# Minibinder variants against a Campylobacter acetyltransferase

The target was UDP-4-amino-4,6-dideoxy-beta-L-AltNAc o-acetyltransferase from Campylobacter.

Target sequence: MCELINFTQLSPDEAEMILAWRNDKRVAKFMKTKFISRESHFKFLQNLKDGGDKRYFLVKDGGYVGVIDFTNITDESCEFGLYANPELKGVGKILMSAVLKYAFEILGVEELRACAYKGNAAALGLYEKFKLLPCGEDEEFLYLKITQNSYNTAKGNS

Starting minibinder sequence: SDEELEEEFQRVKRELMELLRKFKARSPKGKSRGFSYGSDDEDYERFFELFAEYLRLLKEREKRQ

In silico complex, binder last:
Amino acid sequence: MCELINFTQLSPDEAEMILAWRNDKRVAKFMKTKFISRESHFKFLQNLKDGGDKRYFLVKDGGYVGVIDFTNITDESCEFGLYANPELKGVGKILMSAVLKYAFEILGVEELRACAYKGNAAALGLYEKFKLLPCGEDEEFLYLKITQNSYNTAKGNS
Amino acid sequence: SDEELEEEFQRVKRELMELLRKFKARSPKGKSRGFSYGSDDEDYERFFELFAEYLRLLKEREKRQ
Repeated sequence: MCELINFTQLSPDEAEMILAWRNDKRVAKFMKTKFISRESHFKFLQNLKDGGDKRYFLVKDGGYVGVIDFTNITDESCEFGLYANPELKGVGKILMSAVLKYAFEILGVEELRACAYKGNAAALGLYEKFKLLPCGEDEEFLYLKITQNSYNTAKGNS
Repeated sequence: SDEELEEEFQRVKRELMELLRKFKARSPKGKSRGFSYGSDDEDYERFFELFAEYLRLLKEREKRQ
């Protein structure tokens, strides 16, 4: 259904668009780093081409929907992030579905983790809807996770 | 009222965070597969209820923001 465009394969226009999304206040207010310079952004894109434990994708479903990412990838687990095109509403389900499918069906991990500000109602509501459960906290963040087994159960029941 | 909403939110938030810390103390280094939220189903049911209520109150706070 949706297309995942690897950040290593972005067109120049796509790379600029993603930077603009990431720095939009509607997106950035819930990020640890509130602003990304253009120099840092393009250096980051170049570094991704060297491989490693990171995967970043631009999600396309008719139009450009948002970004999903996977970090700290091992055979057993990874973390994920996502943000929507700030001009769109109600696309969280598309992004979250893409995250779950890639993590559990392509990467094949046993556990998928998230981190969100305790006040981020939209992200936490989305995660709860998709059966992620809190598993830790600190002063600013909730940490959540979902297992391969929970994903398989939810997929079979929907 | 806004004051009642804030009081309830802070109470639910505190209880949820306390329960998360309780689970961590029982499993100081999360197990490689799943983890226990408590010694029996009572804590597990309470945890889900608190998380759902936390989210409901958080959304309500945003509307009144």

All structures and effects on binding described here were computed rather than measured, so they are best read as plausible estimates.

## Helix 1 and the target's E137

Against the starting design, the mutant carrying R21Y and F35Y likely lost on binding. R21, on the binder's first helix, had formed a salt bridge with target E137, while F35, in the binder's loop, had rested against target K145. Tyrosine at 21 removed the positive charge, and tyrosine at 35 added a hydroxyl to the ring. The mutant could not be placed reliably on the target, so neither change could be singled out. The starting sequence remained the working design.

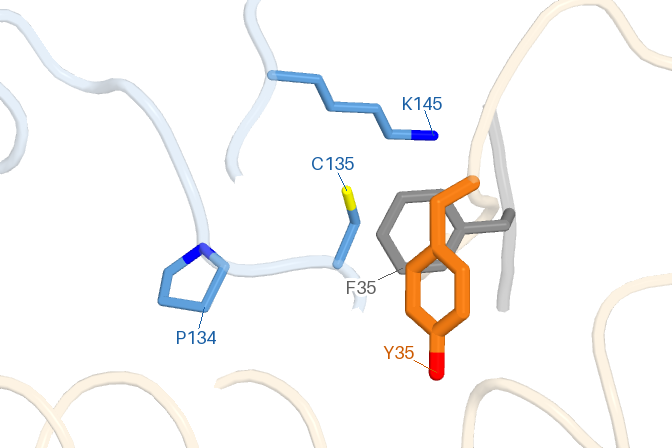
F35Y beside target P134, C135 and K145, with the old side chain in gray, the new one in orange and target residues in blue. Each close-up shows one of several predicted models, with close polar atoms joined by dashes; the text goes by what most predictions agree on, which may be fewer bonds.

Given M17H, the binder was expected to fall short of the working design in binding the target. M17, also on helix 1, had lain against target K118, E137 and L142. Methionine is flexible and nonpolar, well suited to fitting between a leucine and the carbon stems of charged side chains. No dependable position emerged for the mutant, but histidine's rigid, polar ring may have been a poor substitute there. M17 stayed.

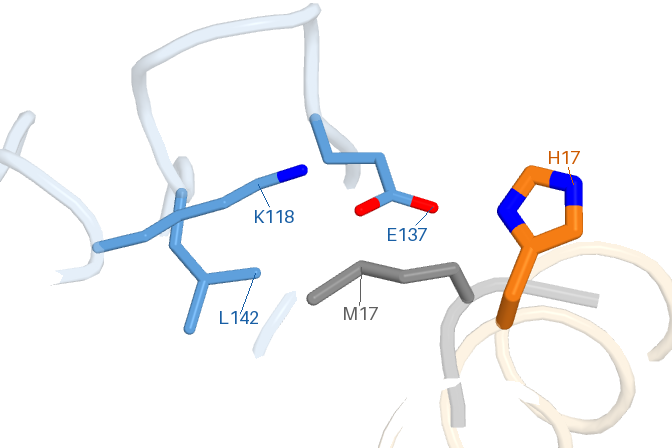
M17H with target K118, E137 and L142.

With R21I in place, the binder appeared in the prediction to underperform the working design. This time the arginine changed alone, and again the complex was left uncertain. Isoleucine, like tyrosine, cannot pair its side chain with target E137 in a salt bridge. Both results suggested that, in this background, a positive side chain opposite the glutamate helped to seat the binder, and R21 was kept.

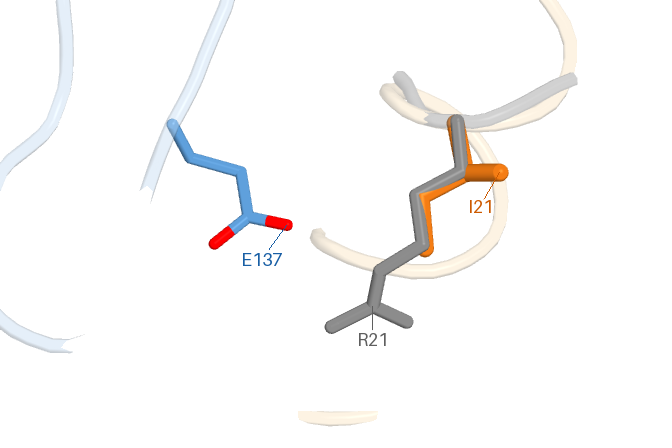
R21I with target E137.

## The binder's helices and the target's K118 to C135

With E53K and K59R applied, binding to the target was presumably maintained. Both positions lay on the binder's second helix. Residue 53 made no consistent contact as either glutamate or lysine, which may explain why a full charge reversal was tolerated. Residue 59 only grazed target A121 and G125, and arginine offered those small, uncharged residues little that lysine had not. Neither change was carried forward.

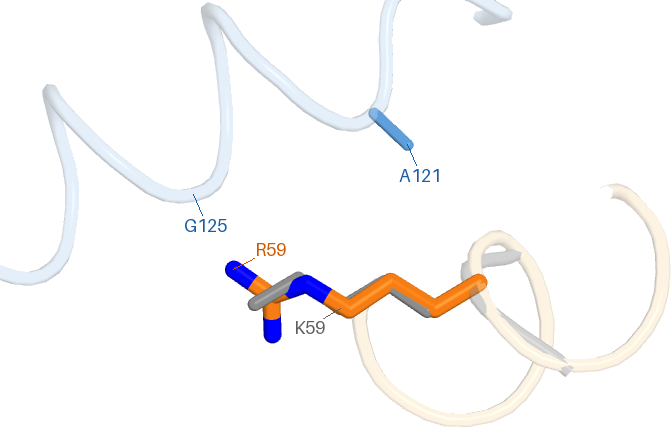
K59R with target A121 and G125.

The binder with L20I and L58S was predicted to be a far weaker hit than the working design. L20 on helix 1 had sat against target P134 and C135, and L58 on helix 2 had covered target G119 and A121. Isoleucine keeps leucine's volume but branches closer to the backbone, while serine gives up most of the nonpolar surface. Either could have loosened the fit, and without a trustworthy model of the complex the loss could not be divided between them. Both leucines stayed.

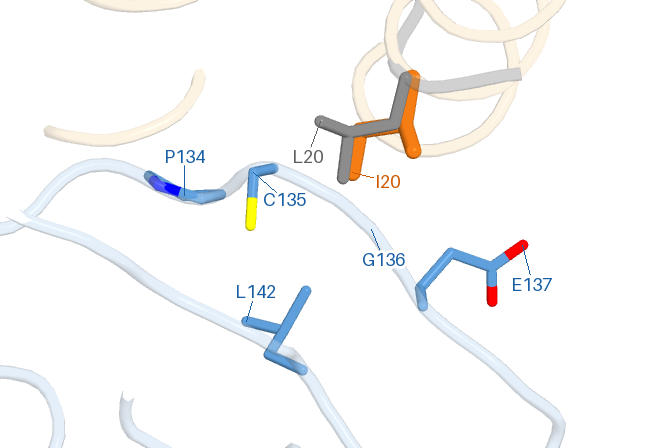
L20I, with the mutant laid onto the earlier design's pose, beside target P134, C135, G136, E137 and L142.

With Y54Q, the binder was expected to bind less tightly. Y54 had reached from helix 2 to form a hydrogen bond with the backbone of target K118. Glutamine can also form hydrogen bonds, but it is shorter and more mobile, and the mutant had no well-defined placement. The likely inference was that this site needed the reach and rigidity of the ring as well as a polar tip. The working design kept Y54.

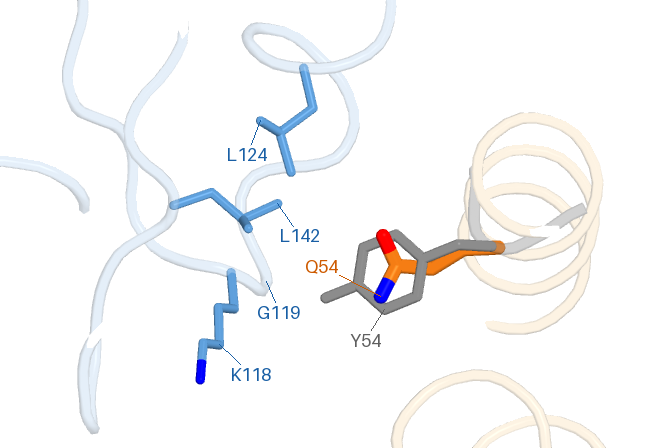
Y54Q, with the mutant laid onto the earlier design's pose, beside target K118, G119, L124 and L142.

## The loop and the middle of helix 2

Against the working design, G34Y together with L55V likely won on binding by a wide margin. G34, in the binder's loop, had made no lasting contact, whereas tyrosine lay across target R113, C135, Y143 and L144, all on strands. Next door, binder R33 gained a salt bridge to target D138 and both hydrogen-bonded to and leaned on target Y143, although binder F35 let go of target K145. On helix 2, valine at 55 touched target L124 and E128 just as leucine had.

The new contacts pointed to the tyrosine, whose broad ring could cover the strand surface and which may also have steadied the loop by replacing a glycine. Neither change was tested alone, however. Both entered the working design.

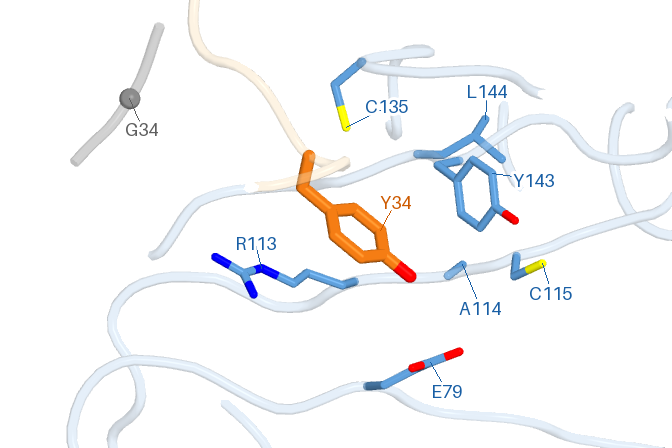
G34Y, with the old binder laid onto the new pose, among target E79, R113, A114, C115, C135, Y143 and L144.

Given F48K, the mutant was expected to surpass the working design in binding the target. Residue 48 on helix 2 rested on target L133 before and after, a reminder that lysine's carbon chain can lie along a leucine while its charge stays in water. Elsewhere, the salt bridge from binder R21 to target E137 dropped out, so it was apparently dispensable in this background. The contacts did not explain the gain. K48 was carried forward.

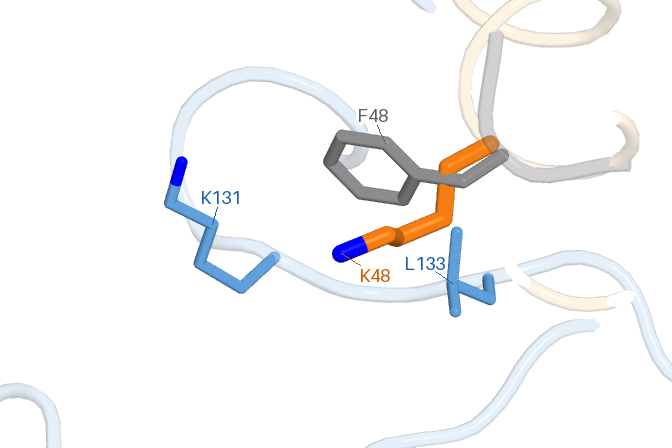
F48K with target K131 and L133.

With R21K and K48I in place, the modelled binder appeared to match the working design. Lysine at 21 kept the positive charge and brushed target E137 as lightly as arginine now did. Isoleucine at 48 stayed against target L133, and the backbone of binder Y34 gained a hydrogen bond to target K145. Unless the two changes offset each other, position 48 did not need a charge, and the earlier gain may have come from removing the bulky ring. The working design retained R21 and K48.

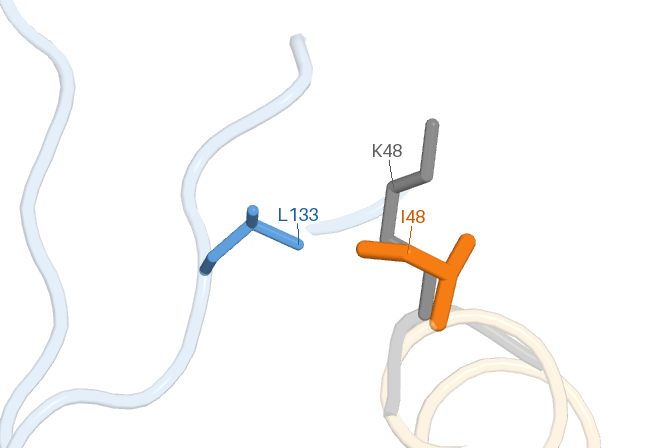
K48I with target L133.

With K63R applied, binding was presumably unchanged. This residue, near the end of the binder's second helix, did not engage the target with either basic side chain. Binder Y34 lost its contact with target L144, far from the change and at no apparent cost. The change was not kept.

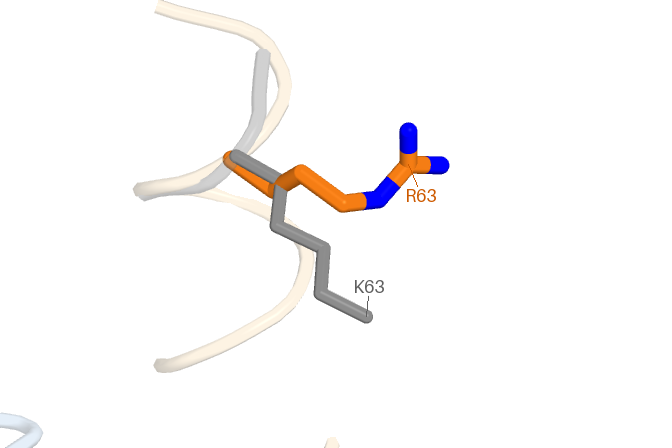
K63R, with no target residue close enough to be drawn.

The binder with S32G was computed to be a comparable hit to the working design. S32 in the loop had only skimmed target R113, and glycine gave up even that, while binder Y34 picked up a contact with target E79. The serine side chain seemed to contribute little, and the extra backbone freedom of glycine brought no evident benefit. S32 stayed.

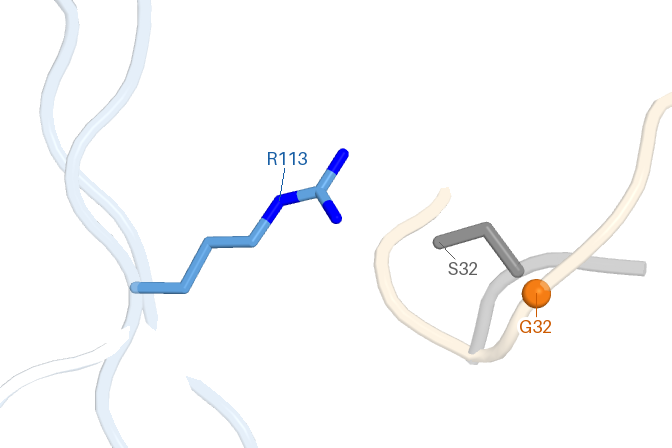
S32G with target R113.

With F47L, the binder was expected to bind more tightly. F47 on helix 2 had touched target P134, and leucine reached both P134 and L133. Elsewhere, binder R21 regained its salt bridge to target E137, binder Y37 settled against target K145, and binder Y34 gained target E79 while losing L144. A smaller, aliphatic side chain may have let the binder sit more comfortably along this hydrophobic stretch of strand. L47 joined the working design.

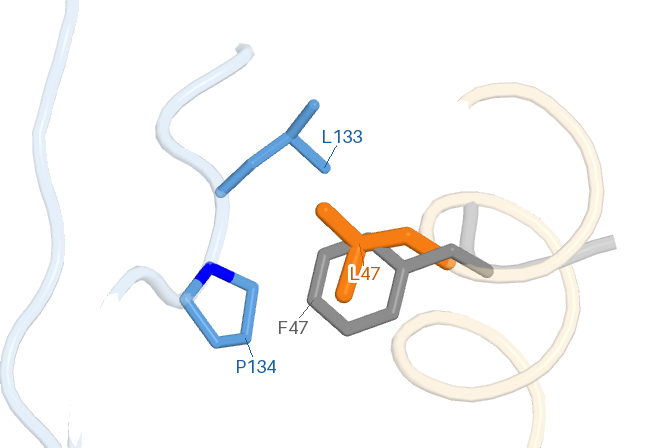
F47L with target L133 and P134.

## The end of helix 2 and loop position 34

Against the working design, R61K likely tied on binding. Position 61 lay toward the end of the binder's second helix and had no persistent partner on the target, before or after. Exchanging one positive side chain for another therefore altered little that the target could sense, and R61 was retained.

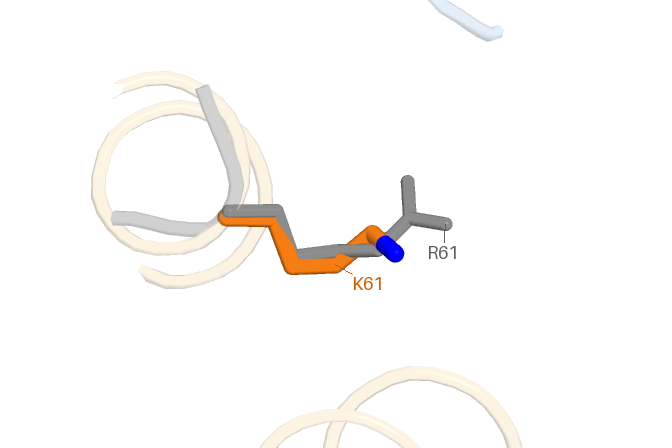
R61K, with no target residue near enough to be shown.

Given Y34W, the mutant was expected to equal the working design in binding the target. Tryptophan kept the tyrosine's contacts with target E79, R113, C135 and Y143, extended to A114 and L144, and hydrogen-bonded to the backbones of those last two. Binder E62 also came against target A121. The site evidently had room for a larger aromatic ring, but the richer set of contacts brought no predicted advantage, for reasons the structure did not reveal. Y34 stayed.

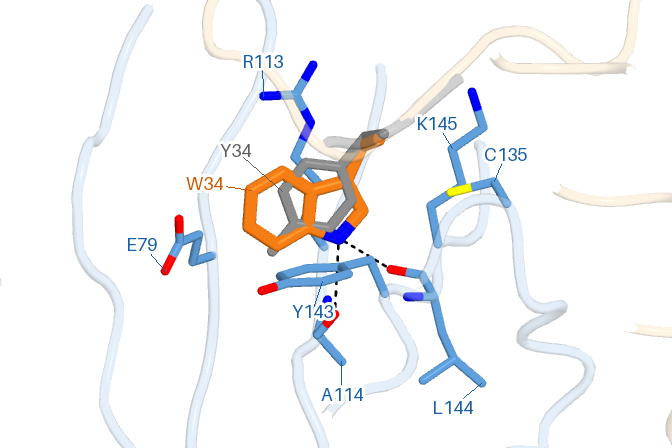
Y34W among target E79, R113, A114, C135, Y143, L144 and K145.

With K63R in place again, now alongside L47, the binder appeared to match the working design in predicted binding. As before, neither side chain held on to the target, and this time no contacts shifted elsewhere. The working design was unchanged.

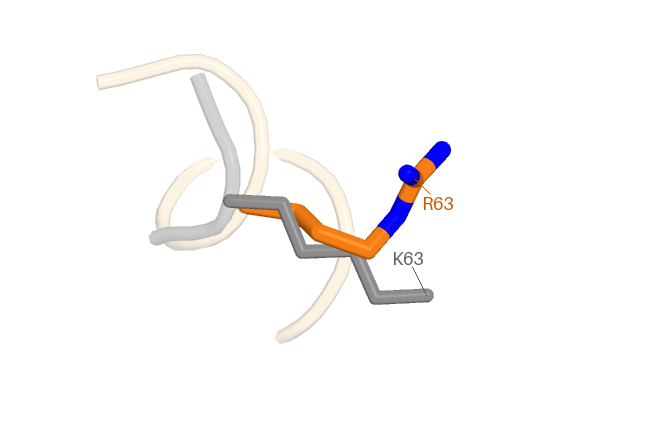
K63R, with no target residue within drawing distance.

With Y34L and L58I applied, binding to the target was presumably reduced. Leucine at 34 kept target C135 and reached K145, but lost E79, R113 and Y143. Its neighbours in the loop loosened too: binder R33 no longer lay against target Y143, and binder F35 lost both its packing and its backbone hydrogen bond with target C135. On helix 2, isoleucine at 58 kept target A121 but traded G119 for L124.

Since tyrosine and tryptophan had performed alike, a flat aromatic ring at 34 may have been what held the loop against the strands, though the change at 58 could have shared in the loss. Both changes were dropped.

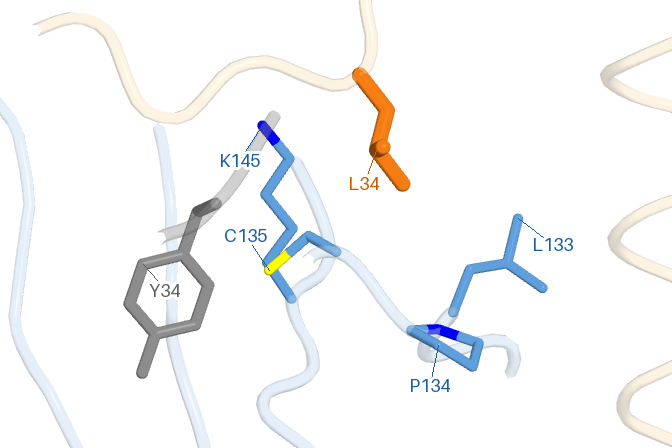
Y34L, with the old binder laid onto the new pose, beside target L133, P134, C135 and K145.

## The periphery and the face opposite the target's helix

The binder with F23M and K63R was predicted to be a stronger hit than the working design. Neither residue 23 on helix 1 nor residue 63 made sustained contact with the target in either form. Binder Y34 gained target A114, while binder L20 lost target C135, binder L47 lost target L133, and binder F35 lost a backbone hydrogen bond to target K145. These shifts did not account for the improvement. K63R alone had twice been neutral, so an indirect effect of F23M was plausible, although it was never tested by itself. Both changes were carried forward.

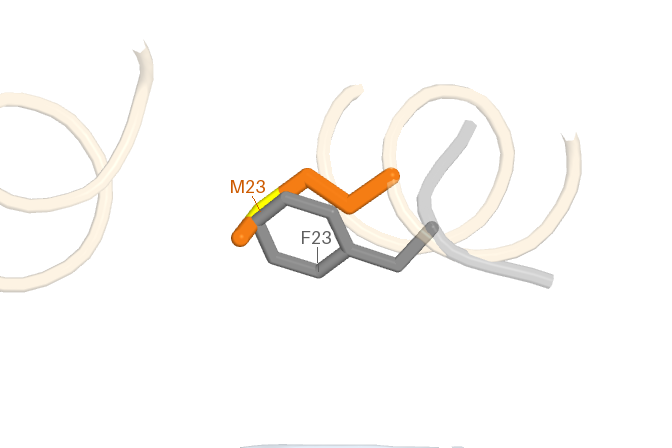
F23M, with no target residue close enough to appear.

With F51I and V55Y, the binder was expected to bind far less tightly. On helix 2, F51 had spanned target L124, E128, P134 and L144, bridging the target's helix and its strands. One turn along, V55 had fitted against target L124, G125 and E128. Isoleucine may have underfilled the first site, while tyrosine may have been too large for a spot that had accepted leucine and valine. The mutant could not be positioned with any certainty, so both explanations remained inferences, and neither change was kept.

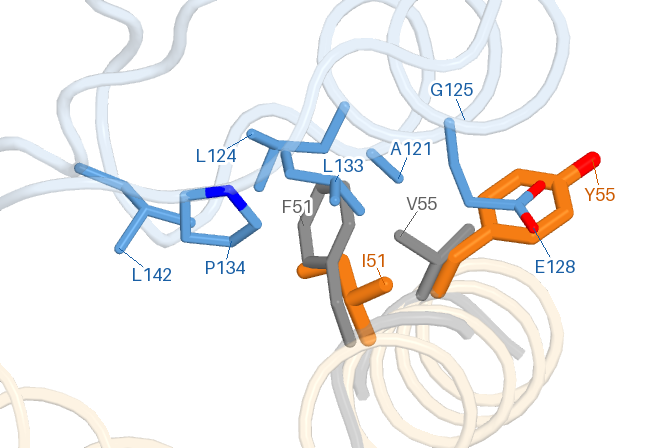
F51I and V55Y with target A121, L124, G125, E128, L133, P134 and L142.

## The interface as a whole

The best design in the series carried F23M, G34Y, F47L, F48K, L55V and K63R. It ranked far above the start in predicted binding, and its interface was modelled with confidence.

Final sequence: SDEELEEEFQRVKRELMELLRKMKARSPKGKSRYFSYGSDDEDYERLKELFAEYVRLLKERERRQ

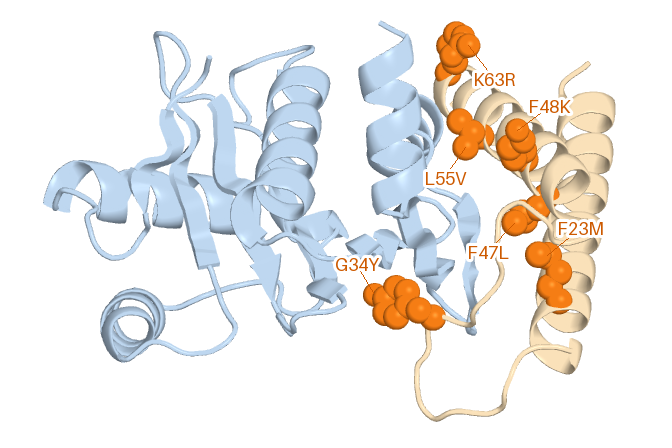
The whole final complex, with the target in pale blue, the binder in pale orange and the side chains that differ from the start as orange spheres.

The predictions favored a binder that laid its loop against the target's strands. Binder position 34 appeared to need an aromatic side chain, tyrosine or tryptophan, to cover target E79, R113, C135 and Y143. Around it, binder R33 paired with target D138, binder F35 made a backbone-to-backbone hydrogen bond with target C135, and binder Y37 hydrogen-bonded to target P134 and K145.

On helix 1, the favored arrangement was a flexible, nonpolar M17 against target K118, E137 and L142, with L20 on target P134 and a positive residue at 21 facing target E137. On helix 2, leucine at 47 and lysine, or probably isoleucine, at 48 suited target L133 and P134 better than phenylalanines did. The best designs kept the ring of F51 between the target's helix and strands, and Y54 reaching the backbone of target K118. They also had a modest aliphatic residue at 55 against the target's helix and L58 over target G119 and A121.

The predictions argued directly against histidine at binder position 17, isoleucine at 21 and glutamine at 54. The largest predicted losses came from paired changes to the size or shape of hydrophobic contacts, at 20 with 58 and at 51 with 55. Changes at peripheral positions 32, 53, 59 and 61, or at 63 alone, made little difference, and added contacts did not by themselves guarantee better predicted binding.